# Substitutions in a minibinder against an antibiotic biosynthesis monooxygenase

The target is an antibiotic biosynthesis monooxygenase from Actinomycetes.

Target sequence: MALTVLLDLRLKPEALTGAPAMLRDILAGTRAFAGCLGVDVLVDSVDPAHVILMERWESVEADAAYREWRAGDGATELGSLLAVAPQLSMFETASDI

Starting binder sequence: RSLRGLSNEELFRRIERVLERYEEYYRDEALRELYELLKRDPTEENRRRFKERAREVFGESNPDAYLALARYADYLRVERR

Backbone model:
């Protein structure tokens, strides 16, 4: 079953200039990872430091494999951009609403 | 939707693979104790406590590790007690 993941990022003010390039590089790896169906980058319309990554995954298993890869061999410099720990939440699409 | 294909035993092995990679785990007694408690007694409260400590230890310094730990913990089958 397909999964939507929202990753809530709060960027450091000093990271705003460089973050688009770094996120682009990170998301290239995300979009290429087995089971990724795509990623939309949502920027808060009034706070440019607030970014949501809306990721779509083929399955819970694909999402989990991706997270573990990033925790190991796929590690990134994401932490250097963040003012606080990111928040992650998972959703399934409700087809009957 | 129930988690397909991953038993609690498999999920704990995956959590351990992540934790054991990082010096911070070995240095933080509270995180180690909360992890062992979660393994012995997988409840909603023990999952919450483990995830919160993992966030305190890794959330800013290594968010990739924190997100993996939190994600695997979320898939655990836990009791409401």
């Amino acid at each position: 079953m397909a999964l939507t993941v929202l990753l809530d990022l709060r960027l450091k003010p000093e990271a705003l200039t460089g973050a688009p390039a770094m996120l682009r590089d990170i998301l290239a790896g995300t979009r290429a990872f087995a089971g990724c169906l795509g990623v939309d980058v949502l920027v808060d319309s009034v706070d440019p430091a607030h970014v949501i990554l809306m990721e779509r995954w083929e399955s819970v298993e694909a999402d989990a494999a991706y997270r573990e890869w990033r925790a190991g061999d796929g590690a990134t410099e994401l932490g250097s951009l963040l003012a606080v720990a990111p928040q992650l939440s998972m959703f399934e699409t409700a087809s009957d609403i | 939707r129930s988690l397909r294909g991953l038993s609690n035993e498999e999920l704990f092995r995956r959590i351990e693979r992540v934790l054991e990679r990082y010096e911070e785990y070995y240095r933080d007694e509270a995180l180690r104790e909360l992890y062992e408690l979660l393994k012995r007694d997988p409840t909603e409260e023990n999952r919450r406590r483990f995830k919160e400590r993992a966030r305190e230890v890794f959330g800013e310094s290594n968010p990739d590790a924190y997100l993996a730990l939190a994600r695997y913990a979320d898939y655990l089958r836990v009791e409401r007690r």

All structures and outcomes below are predictions from a structural model, plausible but not verified by measurement.

## The binder's Glu60 loop and the following helix

Trial 1 makes the substitution Glu60Val at a binder loop position that rests against target Val84. The change is computed to be favorable and enters the working design. Valine keeps the same partner, and probably suits that nonpolar strand residue better than a carboxylate does.

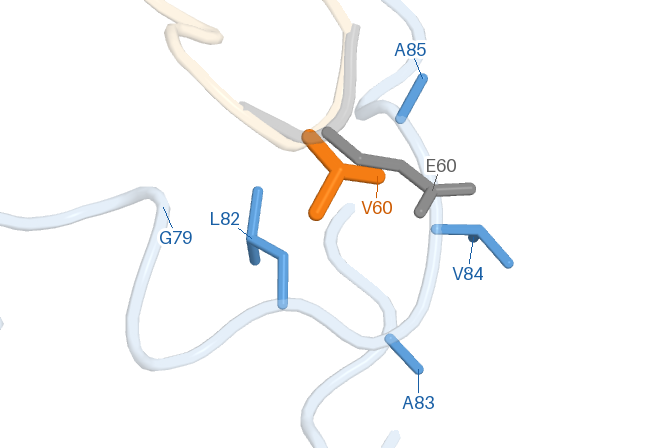
Glu60Val, with the old side chain in gray, the new one in orange, and target residues including Leu82 and Val84 in blue. These views use one predicted model apiece and draw its polar contacts as dashes; the text goes by what most predictions agree on, which may be fewer bonds.

Trial 2 introduces Asp74Asn in the binder's fifth helix, where the aspartate only grazes target Met90. Computed binding goes down sharply, and Asp74 stays. Asparagine has no steady target contact; elsewhere, binder Ser2 and Leu3 gain hydrogen bonds to target Glu61, while binder Asp64 loses one to target Thr76. The local contacts do not explain so large an effect.

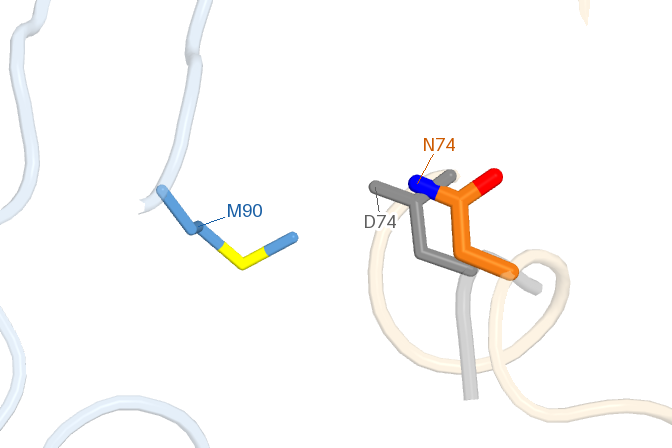
Asp74Asn beside target Met90.

In trial 3, Ala68Gln replaces a small fifth-helix residue lying against target Arg67. This is predicted to diminish binding greatly, so alanine is retained. Glutamine touches target Arg67 and Glu68 and hydrogen-bonds to the backbone of target Ala64, but binder Asp64 loses a bond to target Thr76 and binder Tyr72 no longer leans on target Glu68. The longer side chain may crowd its neighbors out of position.

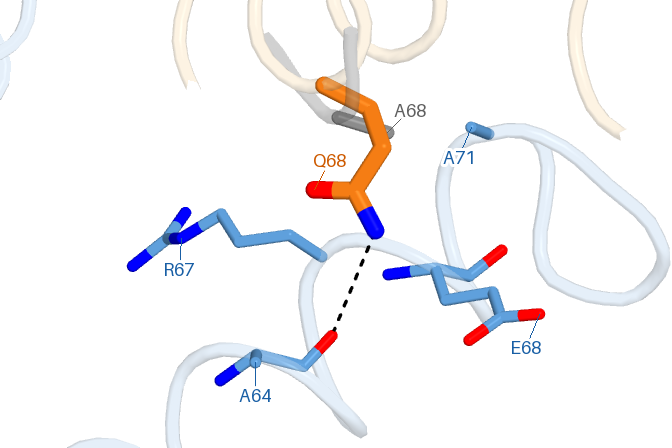
Ala68Gln with target Ala64, Arg67 and Glu68.

Trial 4 combines Arg55Glu and Arg71Thr. Binder Arg55, in the fourth helix, touches target Ala85, while binder Arg71, in the fifth, forms a salt bridge with target Asp63 and lies along target Leu88 and Met90. The pair is predicted to boost binding, and both are carried forward. Glu55 keeps the Ala85 contact and adds a hydrogen bond to target Gln87, Thr71 meets target Ala64 and Arg67, and binder Asp64 settles against target Thr76. The new bond or a closer fit could be responsible, but neither substitution is tested alone.

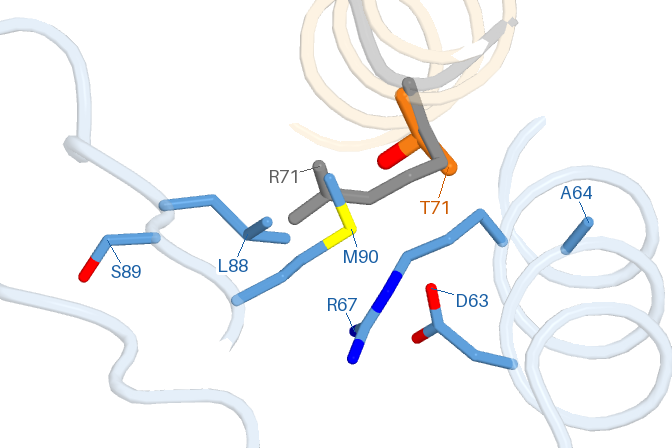
Arg71Thr with target Asp63, Ala64, Arg67, Leu88 and Met90.

Trial 5 tests Tyr72Asn, where the binder's tyrosine covers target Ala64 and Glu68 and hydrogen-bonds to the latter. The substitution is expected to hurt badly and is dropped. Asparagine finds no lasting partner, the binder shifts, and its Asp64 no longer sits snugly against target Thr76. A short polar side chain probably cannot replace the ring's nonpolar surface against this target helix.

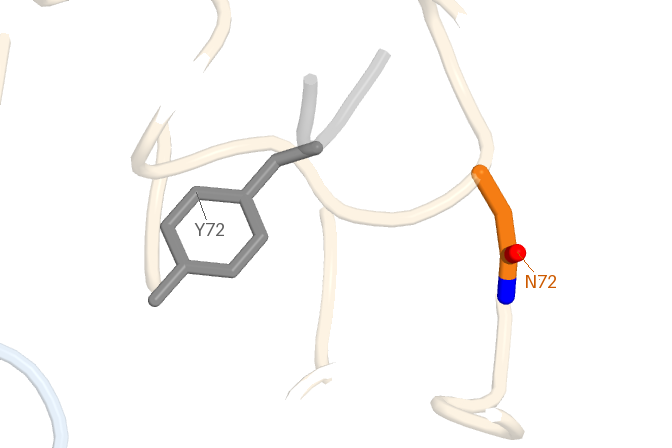
Tyr72Asn, with the old binder laid onto the new pose and no target residue close enough to draw.

Trial 6 pairs Ala68Lys with Asp74Glu, at binder positions that respectively contact target Arg67 and brush target Met90. The combination is computed to be strongly unfavorable, and neither is kept. The binder can no longer be placed reliably on the target. A long, positive lysine beside Arg67 could cause repulsion as well as the crowding suspected with glutamine, but position 74 is also sensitive, so the cause remains open.

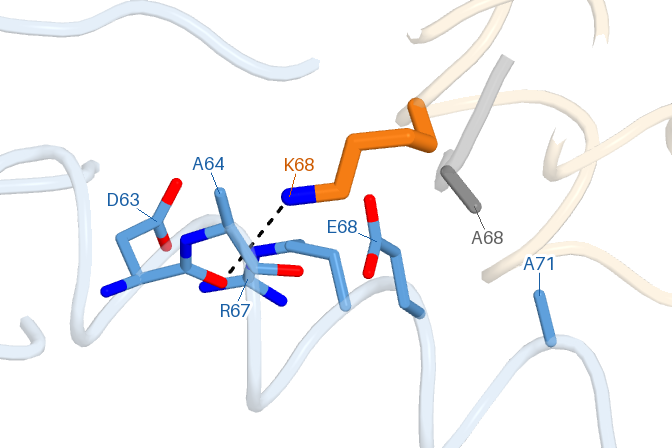
Ala68Lys with target Ala64, Arg67 and Glu68.

## Binder loops bordering the interface

Trial 7 makes Gly59Leu, at a binder loop glycine in marginal contact with target Ala85 and Pro86. Computed binding goes down steeply, and glycine remains. No dependable bound arrangement emerges, so there are no new contacts to interpret. The loop may need a backbone shape that glycine adopts easily, or may lack room for leucine.

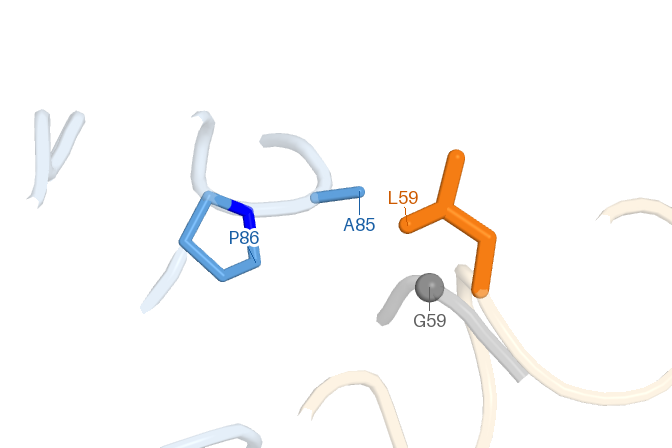
Gly59Leu next to target Ala85 and Pro86.

In trial 8, Tyr22Asn replaces a binder loop residue that hydrogen-bonds to the backbone of target Ala71. The change is expected to help and joins the working design. Asn22 itself makes no persistent target contact. However, binder Leu6 now reaches target Val60, binder Tyr66 meets target Pro86, and binder Tyr72 moves its hydrogen bond from the side chain of target Glu68 to its backbone. The benefit appears indirect, perhaps because removing the ring lets other parts of the binder settle.

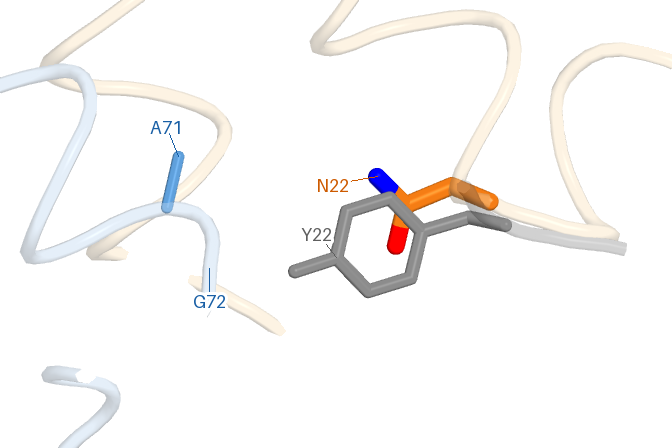
Tyr22Asn near target Ala71 and Gly72.

## The contact face of the fifth helix

Trial 9 introduces Asp64Pro. The binder's aspartate lies against target Arg70 and Thr76, hydrogen-bonding to both the backbone and side chain of Thr76. Proline is predicted to diminish binding greatly and is not adopted. It touches target Arg70 and Ala71 in a shifted complex, where binder Arg4 gains a salt bridge to target Glu92, but binder Arg14 loses one to target Glu68 and binder Leu6 leaves target Val60. Proline cannot reproduce the bonds to Thr76, which likely hold the helix in place.

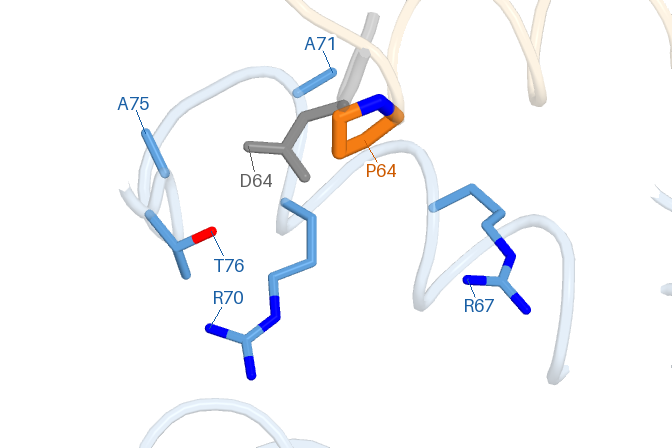
Asp64Pro with target Arg70, Ala71 and Thr76.

Trial 10 tests Tyr72Leu. The binder's tyrosine at this stage touches target Ala64 and hydrogen-bonds to the backbones of target Ala64 and Glu68. Computed binding is essentially unchanged, and the working design keeps tyrosine. Leucine rests against target Glu68, as does binder Arg14, while binder Leu6 loses target Val60. Set beside the asparagine result, this suggests that nonpolar bulk matters more here than hydrogen bonding.

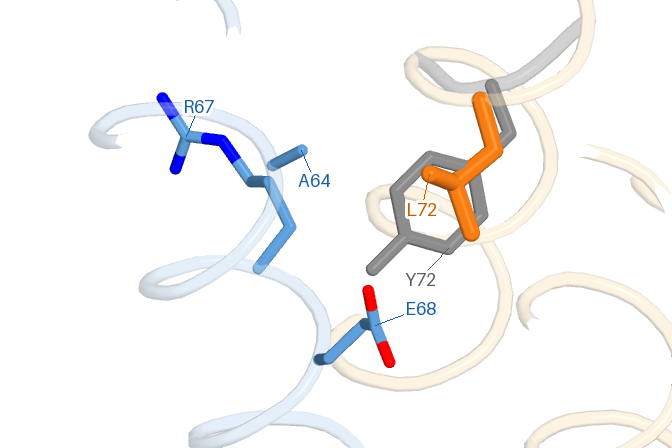
Tyr72Leu with target Ala64, Arg67 and Glu68.

Trial 11 makes Thr71Asn, where the binder's threonine sits against target Arg67. The substitution is computed to be unfavorable and is set aside. Asparagine hydrogen-bonds to target Asp63, and polar contacts appear elsewhere, but binder Leu6 leaves target Val60, binder Arg14 loses its salt bridge to target Glu68, and binder Asp64 fits less closely against target Thr76. The new bonds apparently do not compensate for the altered fit.

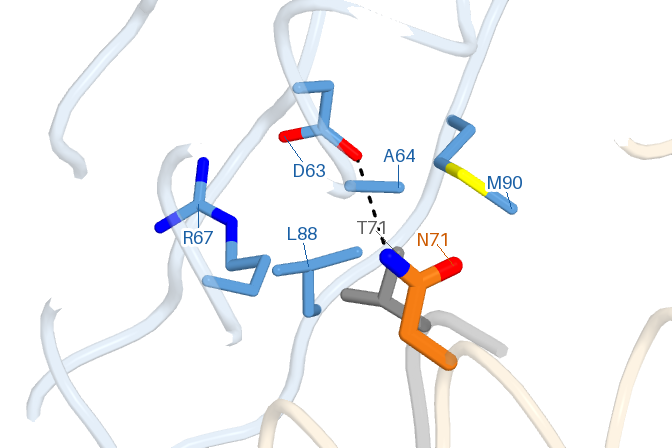
Thr71Asn with target Asp63, Ala64 and Arg67.

Trial 12, Thr71Val, swaps a hydroxyl for a methyl group in the same binder residue beside target Arg67. This is expected to hurt, so threonine stays. Valine contacts target Leu88 and Met90 instead, and binder Arg4 and Arg21 gain salt bridges to target Glu92 and Asp73, respectively. Threonine's advantage may lie in being both branched and polar at a small size, a combination neither valine nor asparagine reproduces.

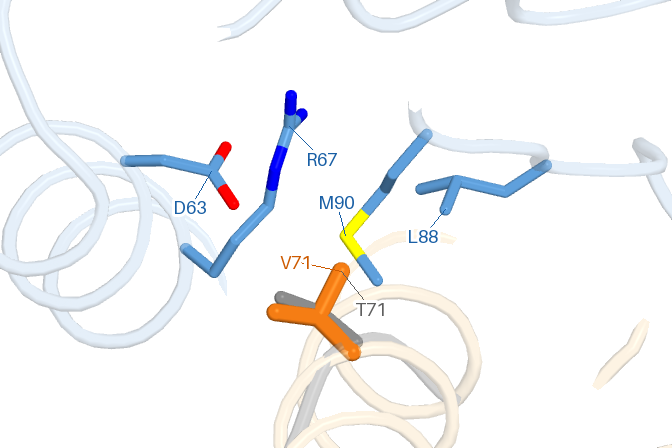
Thr71Val with target Arg67, Leu88 and Met90.

## Around target Glu68, Leu78, Glu61 and Val84

In trial 13, Arg17Val replaces a residue of the binder's first helix that forms a salt bridge with target Glu68. Computed binding goes down, and arginine is retained. Valine scarcely reaches the glutamate, and binder Leu6 parts from target Val60. Loss of the charge pairing is the simplest likely explanation.

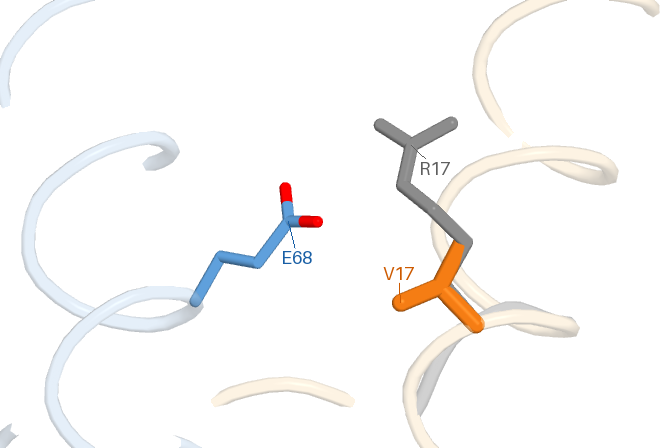
Arg17Val opposite target Glu68.

Trial 14 introduces Pro63Ala early in the binder's fifth helix, where proline nestles among target Leu78, Gly79, Leu82 and Pro86. The predicted effect is neutral, and proline stays. Alanine keeps contact with Leu78 and Pro86, which may be enough to satisfy this nonpolar patch.

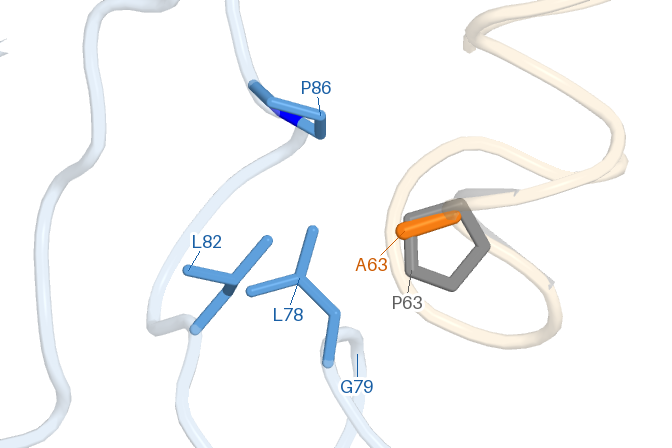
Pro63Ala among target Leu78, Gly79, Leu82 and Pro86.

Trial 15 makes Gly5Tyr in the binder's N-terminal loop, where glycine lightly brushes target Glu61. The change is predicted to diminish binding and is discarded. Tyrosine only skims target Val60, Glu61 and Glu92, while the adjacent binder Leu6 loses its hold on target Val60. The ring may disturb the loop without finding a site of its own.

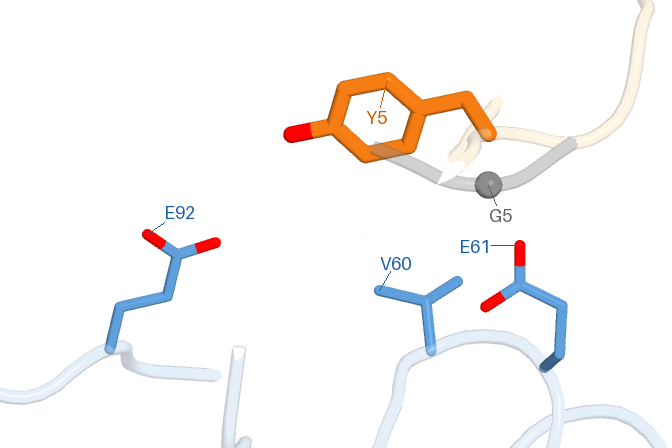
Gly5Tyr near target Val60, Glu61 and Glu92.

Trial 16 tests Val60Leu at the binder loop position touching target Val84. Computed binding holds about level, and valine remains. Leucine spreads across target Leu82, Ala83 and Val84, which suggests that once this side chain is nonpolar, extra reach adds little.

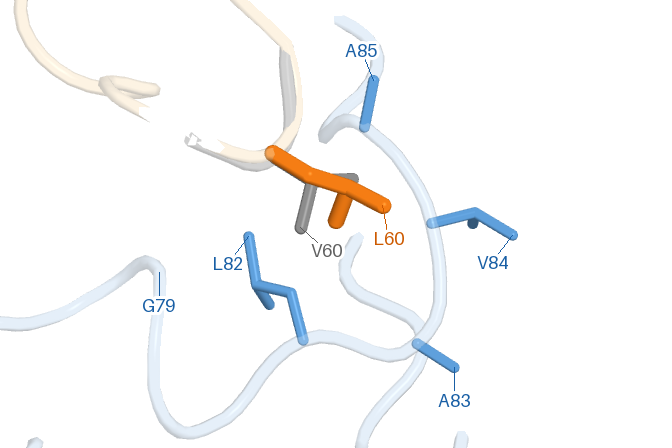
Binder Val60Leu with target Leu82, Ala83 and Val84.

## The interface as a whole

The best design overall carries Tyr22Asn, Arg55Glu, Glu60Val and Arg71Thr, and is predicted to bind far better than the starting design, with a confidently modelled interface.

Final binder sequence: RSLRGLSNEELFRRIERVLERNEEYYRDEALRELYELLKRDPTEENRRRFKERAEEVFGVSNPDAYLALATYADYLRVERR

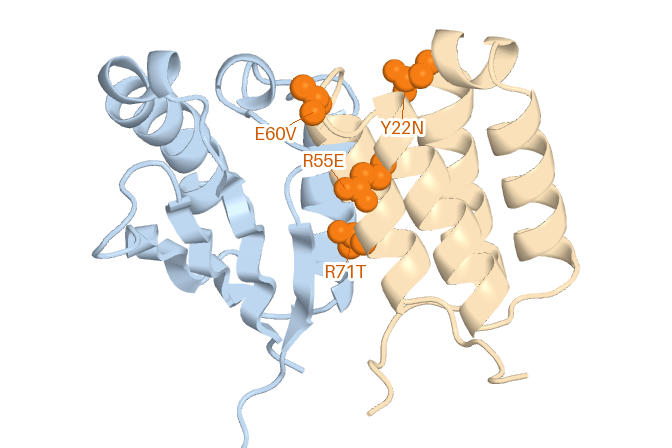
The whole final complex, with the target in pale blue, the binder in pale orange, and side chains that differ from the start as orange spheres.

The predictions favor an interface carried by the binder's fifth helix: aspartate at 64 to bond with target Thr76, a small alanine at 68 and threonine at 71 against target Arg67, and a bulky tyrosine or leucine at 72. Proline or alanine serves at 63, and aspartate is preferred at 74 for reasons the contacts leave unclear. Binder Leu67 and Tyr75 cover nonpolar target strand residues, including Leu88 and Met90 respectively, although neither is varied.

Around this helix, the predictions favor valine or leucine at binder position 60 against target Val84, arginine at 17 opposite target Glu68, and asparagine over tyrosine at 22. Binder Glu55, which bonds to target Gln87, is supported only in combination with Thr71. The predictions disfavor large residues in place of binder Gly5, Gly59 or Ala68, proline at 64, and a short polar residue at 72. They also caution against gaining a hydrogen bond at the expense of the surrounding fit.